The target was an SRPBCC domain-containing protein from Paenibacillaceae, possibly a single domain of it. The binding site was a largely hydrophobic surface of strands bordered by a helix and loops, and the binder was a 118-residue nanobody.

Target sequence: MDVGQQYITSEGVSGEIRVVNQYQNIRLTWKNENWVKSSTLQIRTISNGSDKTTLSFHQENLPDINVREEMKMRWEETLNSLRTFI

Starting nanobody: QVQLVQSGGGLVQAGGSLRLSCAASVRIDSFHFLGWYRQAPGKQRELVADILFELLEIYADSGKGRFTISRDNAKNTVYLQMNRLKPEDTAVYYCHAGNLGRRDYEAWGQGTQVTVSS

The predicted pose of the binder on its target:
């Protein structure tokens, strides 16, 4: 995954990879088809001990509070899924 | 150390299809990034398709609508199905896997040549 790489998902989400620090974080833009502006999504590691590392999803510049709650629920679902495989 | 072993490349006529395979030495559902890159002669390596955090399937524009990434967790294998191949898809294809915060977990496959003749 490289900085400047543009992407489009099957759901119609588009964006660009902005930061890739493979040991700390990834930042990308995230835009659903019907949004006016792109949001920014950052995924980073949080260490809570020598044996455990968790991920934090933080998203800014979302269109409204309803979308913010939808995205929050989506990221919480994603985090729960990843933890079951580690 | 994670190992990725690729198969499935070769020579194909334009309009044809190939399926690339990449078998991992560990469970593939443990990776934050799992995907495919390619590099044509004289060009920079570029993303083809990626599964991020078991959340997103991301496709570069060059293969959108033609390429599909998939996986079989029971076989620890990720696939790239490439349809309607064009001569400009000619490249060495690499699978890639890794986790955020784990440099020692990052791995690349050995590469497989895909050649699309007109």
């Amino acid at each position: 995954m490289d900085v400047g790489q543009q992407y489009i998902t099957s759901e119609g989400v588009s964006g660009e990879i902005r930061v890739v620090n493979q040991y700390q974080n990834i930042r990308l833009t995230w835009k659903n088809e019907n949004w006016v502006k792109s949001s920014t999504l950052q995924i980073r590691t949080i260490s809570n001990g020598s044996d455990k590392t968790t991920l934090s999803f933080h998203q800014e510049n979302l269109p409204d509070i309803n979308v913010r709650e939808e995205m929050k629920m989506r990221w919480e679902e994603t985090l729960n899924s990843l933890r079951t495989f580690i | 150390q994670v190992q990725l072993v690729q198969s499935g490349g070769g020579l194909v006529q334009a309009g044809g299809s190939l399926r690339l395979s990449c078998a991992a030495s560990v469970r593939i559902d443990s990776f934050h990034f799992l995907g495919w890159y390619r590099q044509a002669p004289g060009k920079q390596r570029e993303l083809v398709a990626d599964i991020l955090f078991e959340l997103l399937e991301i496709y570069a524009d060059s293969g959108k609508g033609r390429f599909t990434i998939s996986r079989d967790n029971a076989k620890n294998t990720v696939y790239l199905q490439m349809n309607r191949l064009k001569p400009e898809d000619t490249a060495v294809y690499y699978c890639h896997a890794g986790n955020l915060g784990r440099r020692d977990y990052e791995a690349w496959g050995q590469g497989t040549q895909v050649t699309v003749s007109s």

Numbering is sequential along each chain, with no antibody scheme. All structures and binding effects here were computed, so they are plausible estimates and not measurements.

## Candidate 1: Tyr59His

Tyr59, in the binder's CDR2, only grazed target Tyr7 and Ile8. In the Tyr59His variant, the predicted interaction with the target was preserved, and the starting design remained the running best. Histidine brushed target Gln5 and Gln6, suggesting that neither ring contributed much.

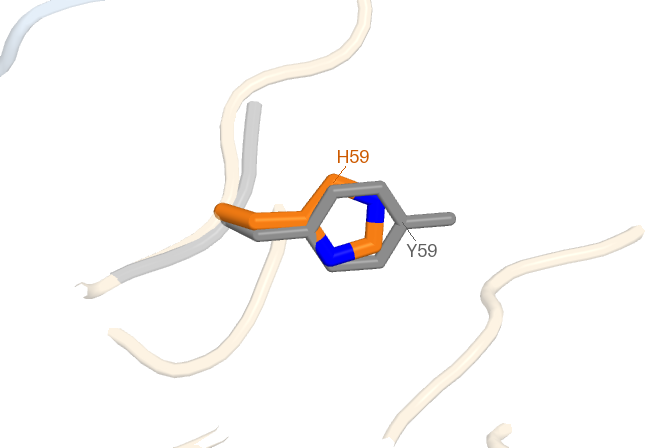
Tyr59His, with the old binder overlaid on the new pose and no target residue near enough to draw; close-ups show old side chains gray, new ones orange and target residues blue. Throughout, dashed lines are the polar contacts of just the one model drawn; a bond that most other predictions lack is treated as absent in the text.

## Candidate 2: Leu100Tyr

Leu100 in CDR3 lay against a broad target patch including Gln22, Ile26, Ile43 and Thr45. Scoring placed Leu100Tyr below the running best in predicted binding. No reliable pose emerged, so any explanation is tentative, but the hydroxyl may have been hard to accommodate.

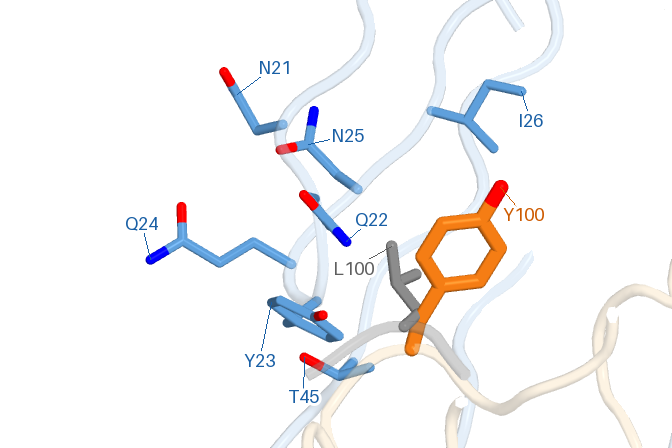
Leu100Tyr with target Asn21 through Ile26 and Thr45.

## Candidate 3: Leu100Ile

This edit gave the same well-surrounded leucine a different branching pattern. Leu100Ile, when placed in the running best, unfavorably shifted predicted binding. The pose was again uncertain. Branching next to the backbone may have fitted poorly despite similar hydrophobicity.

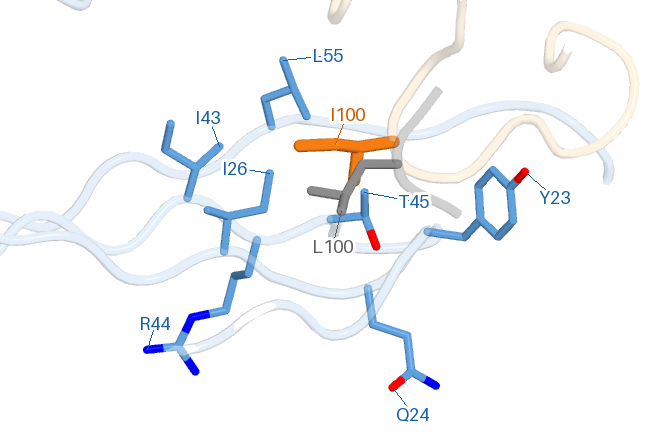
Leu100Ile with target Ile26, Ile43, Thr45 and Leu55.

## Candidate 4: Leu55Gly

The binder's Leu55, in CDR2, rested on target Trp75 and Thr78 in the helix. With glycine there, predicted affinity was neither raised nor lowered, and the edit was not kept. Glycine only skimmed target Arg74, so the helix contacts seemed dispensable in this pose.

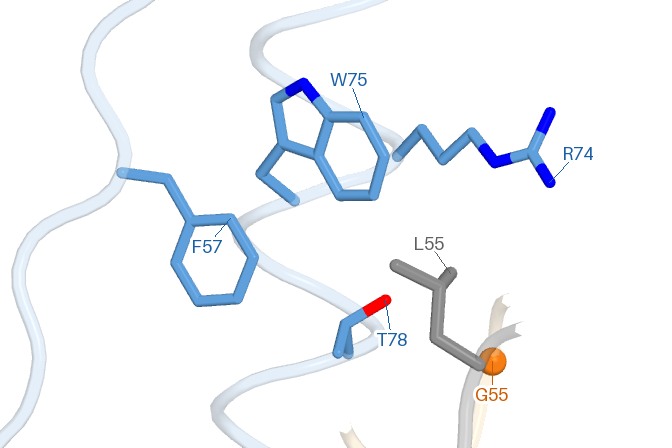
Leu55Gly with target Arg74, Trp75 and Thr78.

## Candidate 5: Leu52Ala, Asn99Ile, Glu106Thr

Leu52 in CDR2 contacted target Met1. In CDR3, Asn99 grazed target Gln22 and Glu106 hydrogen-bonded to it. In this variant, the predicted interaction was greatly strengthened, making it the running best.

Ala52 hardly reached Met1, Ile99 met target Phe85, and Thr106 had no lasting contact. Binder Asp29 gained a backbone hydrogen bond with target Arg83 and Glu54 bonded to Ser81, while framework contacts with Met1 and Gln5 disappeared. The binder apparently settled differently, though no single edit could be credited.

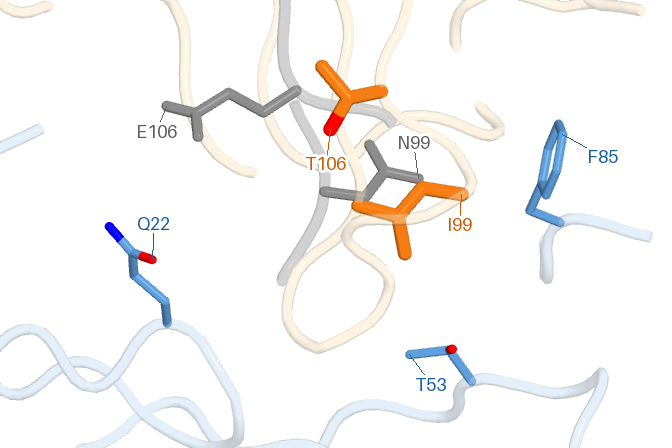
Asn99Ile and Glu106Thr with target Gln22, Thr53 and Phe85.

## Candidate 6: Leu55Gly, Ile99Val

Binder Leu55 now lay against target Thr9, Trp30 and Trp75, and Ile99 against Phe85. Scoring put the pair far below the running best in predicted binding. Both residues lost those contacts, the pose shifted, and the bonds to target Ser81 and Arg83 vanished. Leucine may have mattered more in its new surroundings, but the edits were not separated.

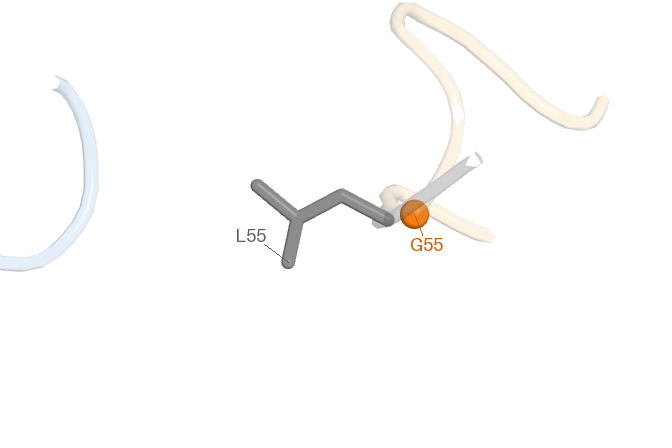
Leu55Gly, with the old binder overlaid on the new pose and no target residue near enough to draw.

## Candidate 7: Leu56Phe

Leu56 in CDR2 touched target Tyr7 and Leu28. Leu56Phe left predicted binding about where it was and was not adopted. The ring additionally reached target Trp30, Ile43 and Trp75. There seemed to be room for it, but the contacts did not explain the absence of a gain.

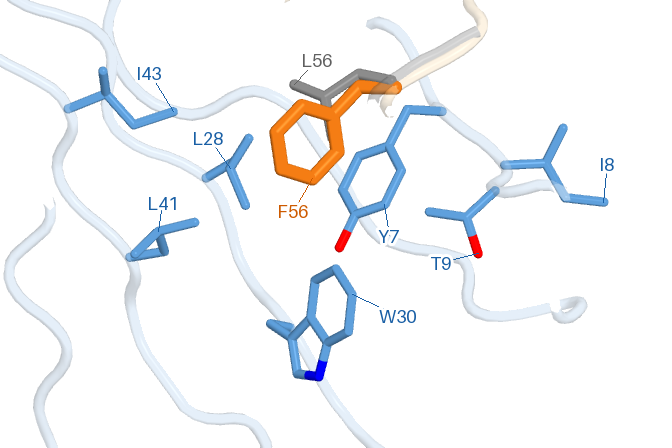
Leu56Phe with target Tyr7, Leu28, Trp30 and Ile43.

## Candidate 8: Glu54Gly, Ile99Val

Glu54 in CDR2 hydrogen-bonded to target Ser81 and leaned on Leu82, while Ile99 contacted Phe85. Relative to the running best, predicted affinity was essentially unchanged, and neither edit was kept. Gly54 only brushed Leu82, and Val99 had no stable partner. Tolerance of valine here pointed toward Leu55Gly as the main problem in candidate 6.

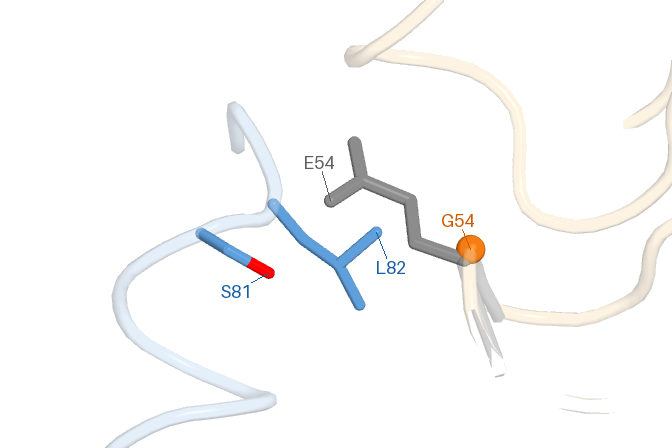
Glu54Gly with target Ser81 and Leu82.

## Candidate 9: Ala52Trp

Binder Ala52 made only slight contact with target Met1. In the Ala52Trp variant, the predicted interaction was greatly weakened. Tryptophan reached target Met1, Ile17, Ile26 and Leu28, but the binder lost its Ser81 hydrogen bond and some packing against Arg83 and Thr9. The bulk probably kept neighboring residues from seating.

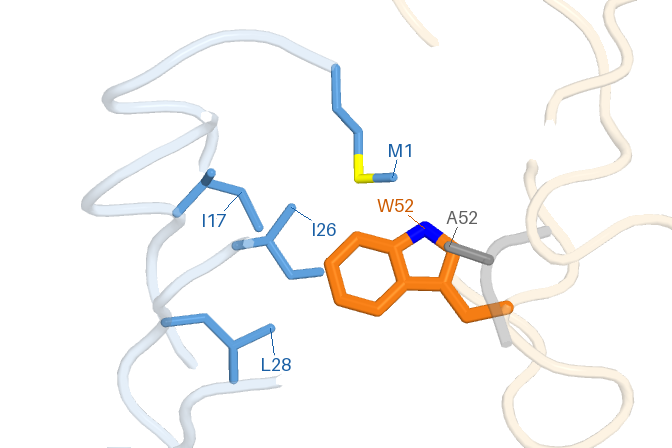
Ala52Trp with target Met1, Ile17, Ile26 and Leu28.

## Candidate 10: Asp29Glu, Phe53Leu

Asp29 in CDR1 held target Arg83 through packing and a backbone hydrogen bond. Phe53 in CDR2 covered target Ile26, Ile43 and Leu55. Scoring placed this pair below the running best in predicted binding. Glu29 retained the Arg83 contacts, whereas Leu53 kept only Ile43, making reduced hydrophobic coverage the likelier cause.

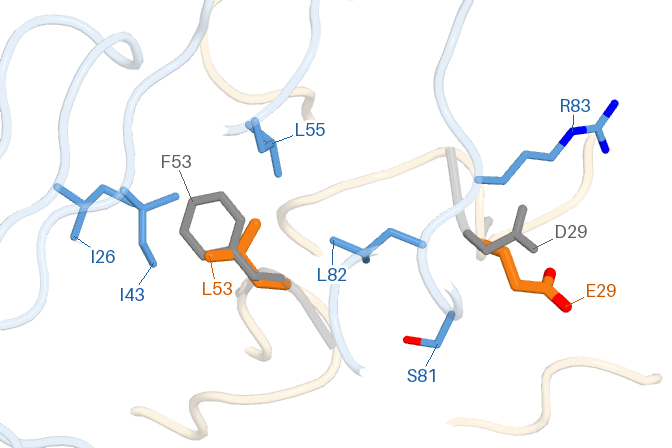
Phe53Leu and Asp29Glu with target Ile26, Ile43, Leu55 and Arg83.

## Candidate 11: Glu54Asn

Binder Glu54 still bonded to target Ser81 and touched Leu82. Glu54Asn favorably shifted predicted binding, and the variant became the running best. Asparagine kept the hydrogen bond without the Leu82 contact. A short, neutral amide plausibly offered that bond without the cost of partly burying a charge.

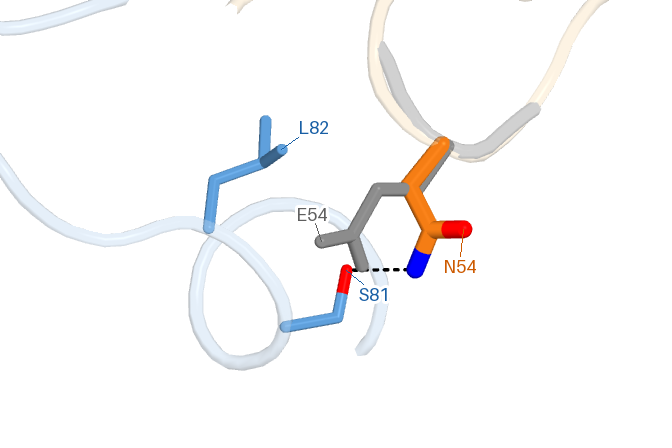
Glu54Asn with target Ser81 and Leu82.

## Candidate 12: Ala52Trp

Ala52, still just grazing target Met1, was changed to tryptophan with Asn54 now present. Predicted affinity was sharply lowered. The indole contacted target Met1, Tyr7, Ile17 and Leu28, but the pose shifted, separating Phe53 from target Ile26 and Asn54 from Ser81. Crowding again seemed likely.

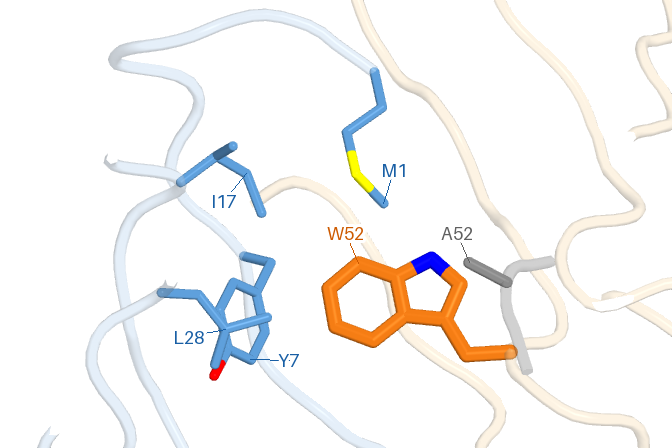
Ala52Trp with target Met1, Tyr7, Ile17 and Leu28.

## Candidate 13: Ala52Leu, Tyr105Thr

Ala52 sat lightly against target Met1, and Tyr105 in CDR3 lay on target Phe85. In this variant, the predicted interaction was much weaker. Leu52 pressed against Met1 and Thr105 still reached Phe85, but hydrogen bonds to target Ser81 and Asp51 were lost. This resembled the disruption seen with tryptophan at 52, although either edit could have contributed.

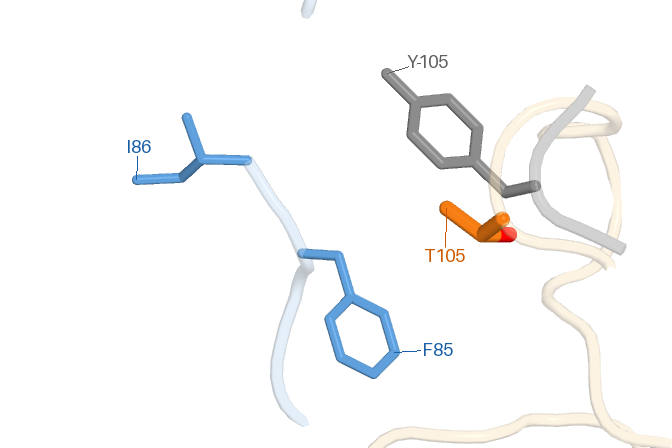
Tyr105Thr with target Phe85 and Ile86.

## Candidate 14: Phe31Gly, Asp50Leu

Phe31 in CDR1 skimmed target Leu82, and Asp50 in CDR2 skimmed Met1. Scoring placed the pair far below the running best in predicted binding. The binder took a different pose, with Leu50 on target Leu82 and Gly31 near Thr9. The original light contacts did not explain the loss, but either residue may have supported loop shape.

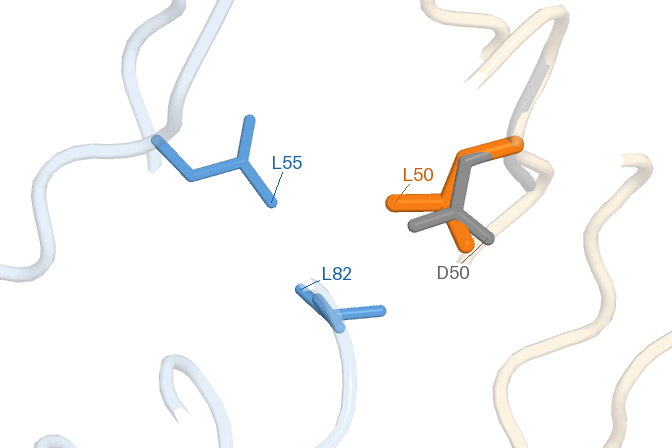
Asp50Leu with target Leu55 and Leu82, with the old binder overlaid on the new pose.

## Candidate 15: Tyr105Thr

Binder Tyr105, lying on target Phe85, was now edited alone. Tyr105Thr left predicted binding roughly where it was and was not carried forward. Threonine made no persistent contact, so the aromatic pairing appeared optional. That implicated Ala52Leu in candidate 13.

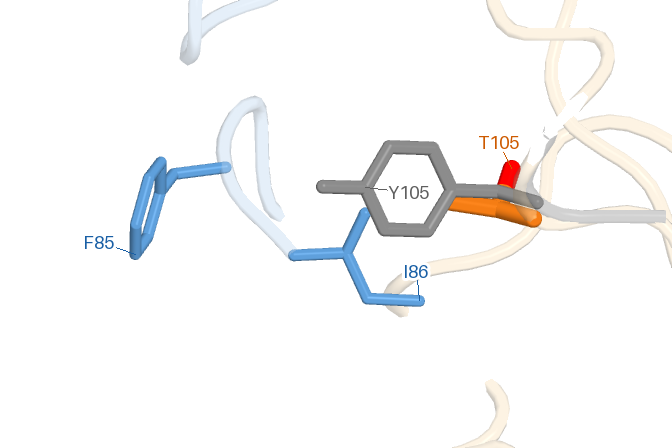
Tyr105Thr with target Phe85 and Ile86.

## Candidate 16: Phe53Thr, Asn54Ser, Ile99Val

Binder Phe53 covered target Ile26, Ile43 and Leu55, Asn54 bonded to Ser81, and Ile99 touched Phe85. Relative to the running best, predicted affinity was greatly lowered, and no dependable pose was found. Losing the Phe53 ring was the leading suspect, since candidate 8 had tolerated changes at the other two positions.

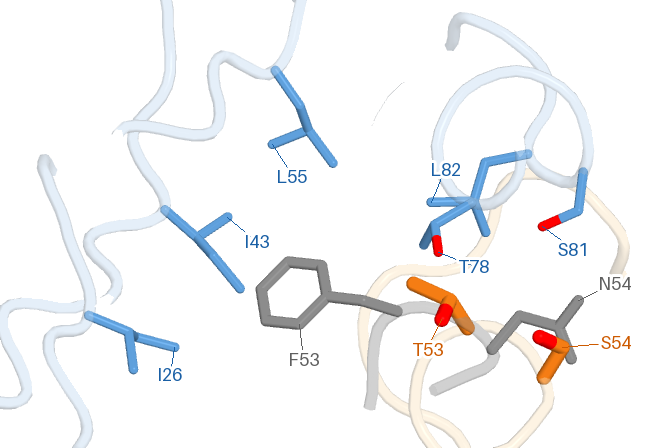
Phe53Thr and Asn54Ser, overlaid on the earlier design's pose, with target Ile26, Ile43, Leu55 and Ser81.

## Candidate 17: Leu100Phe, Tyr105Asp

Binder Leu100 by now touched target Gln22, Arg44 and Thr45, and Tyr105 lay on Phe85. In this variant, the predicted interaction was strengthened, and it became the running best. Phe100 spread across target Tyr23, Gln24, Asn25, Ile26 and Thr45, while Asp105 had no steady partner. A flat ring without a hydroxyl may have suited this patch, but phenylalanine was never tried alone, and tyrosine had been tried in a different background.

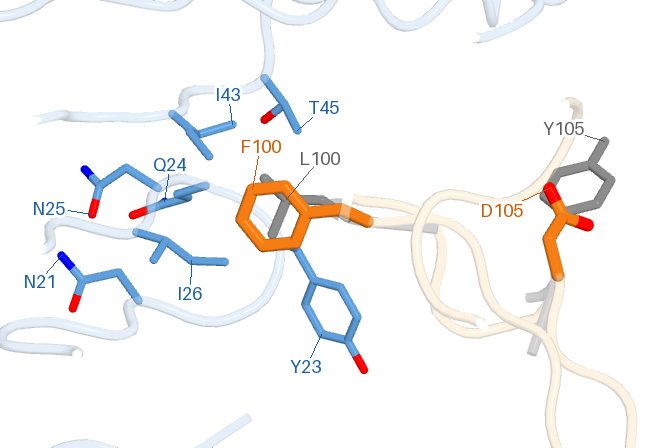
Leu100Phe and Tyr105Asp with target Tyr23 through Ile26 and Thr45.

## The overall best and what the target favored

Candidate 17 was the overall best, combining Leu52Ala, Glu54Asn, Asn99Ile, Leu100Phe, Tyr105Asp and Glu106Thr. It was predicted to bind far better than the start, with a confidently modelled interface.

Final nanobody: QVQLVQSGGGLVQAGGSLRLSCAASVRIDSFHFLGWYRQAPGKQRELVADIAFNLLEIYADSGKGRFTISRDNAKNTVYLQMNRLKPEDTAVYYCHAGIFGRRDDTAWGQGTQVTVSS

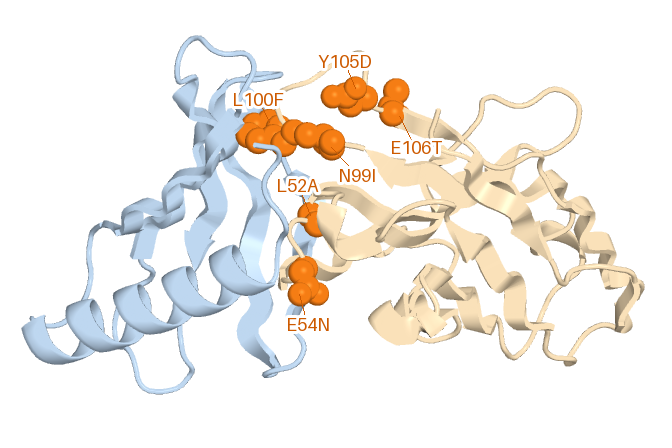
The final complex, with the target pale blue, the binder pale orange and side chains that differ from the start as orange spheres.

The predictions favored a hydrophobic CDR2 against the target's strands: an aromatic at binder position 53 over target Ile26, Ile43 and Leu55, leucine at 55 against Trp30 and Trp75, and leucine or phenylalanine at 56 by Tyr7 and Leu28. In CDR3, the best design placed phenylalanine at 100 along target Tyr23 to Ile26.

At the rim, they favored a neutral hydrogen-bonding side chain at 54 for target Ser81. Backbone hydrogen bonds from binder Asp29 to target Arg83 and from Glu57 to Ile8 completed the fit, while positions 59 and 105 looked permissive.

The predictions argued against bulk at 52, where alanine did best, against shrinking 53, and against tyrosine or isoleucine at 100, at least in the starting design. Glycine at 55 in the later pose and the Phe31Gly and Asp50Leu pairing also looked risky. Extra contacts were no advantage when they displaced the rest of the interface.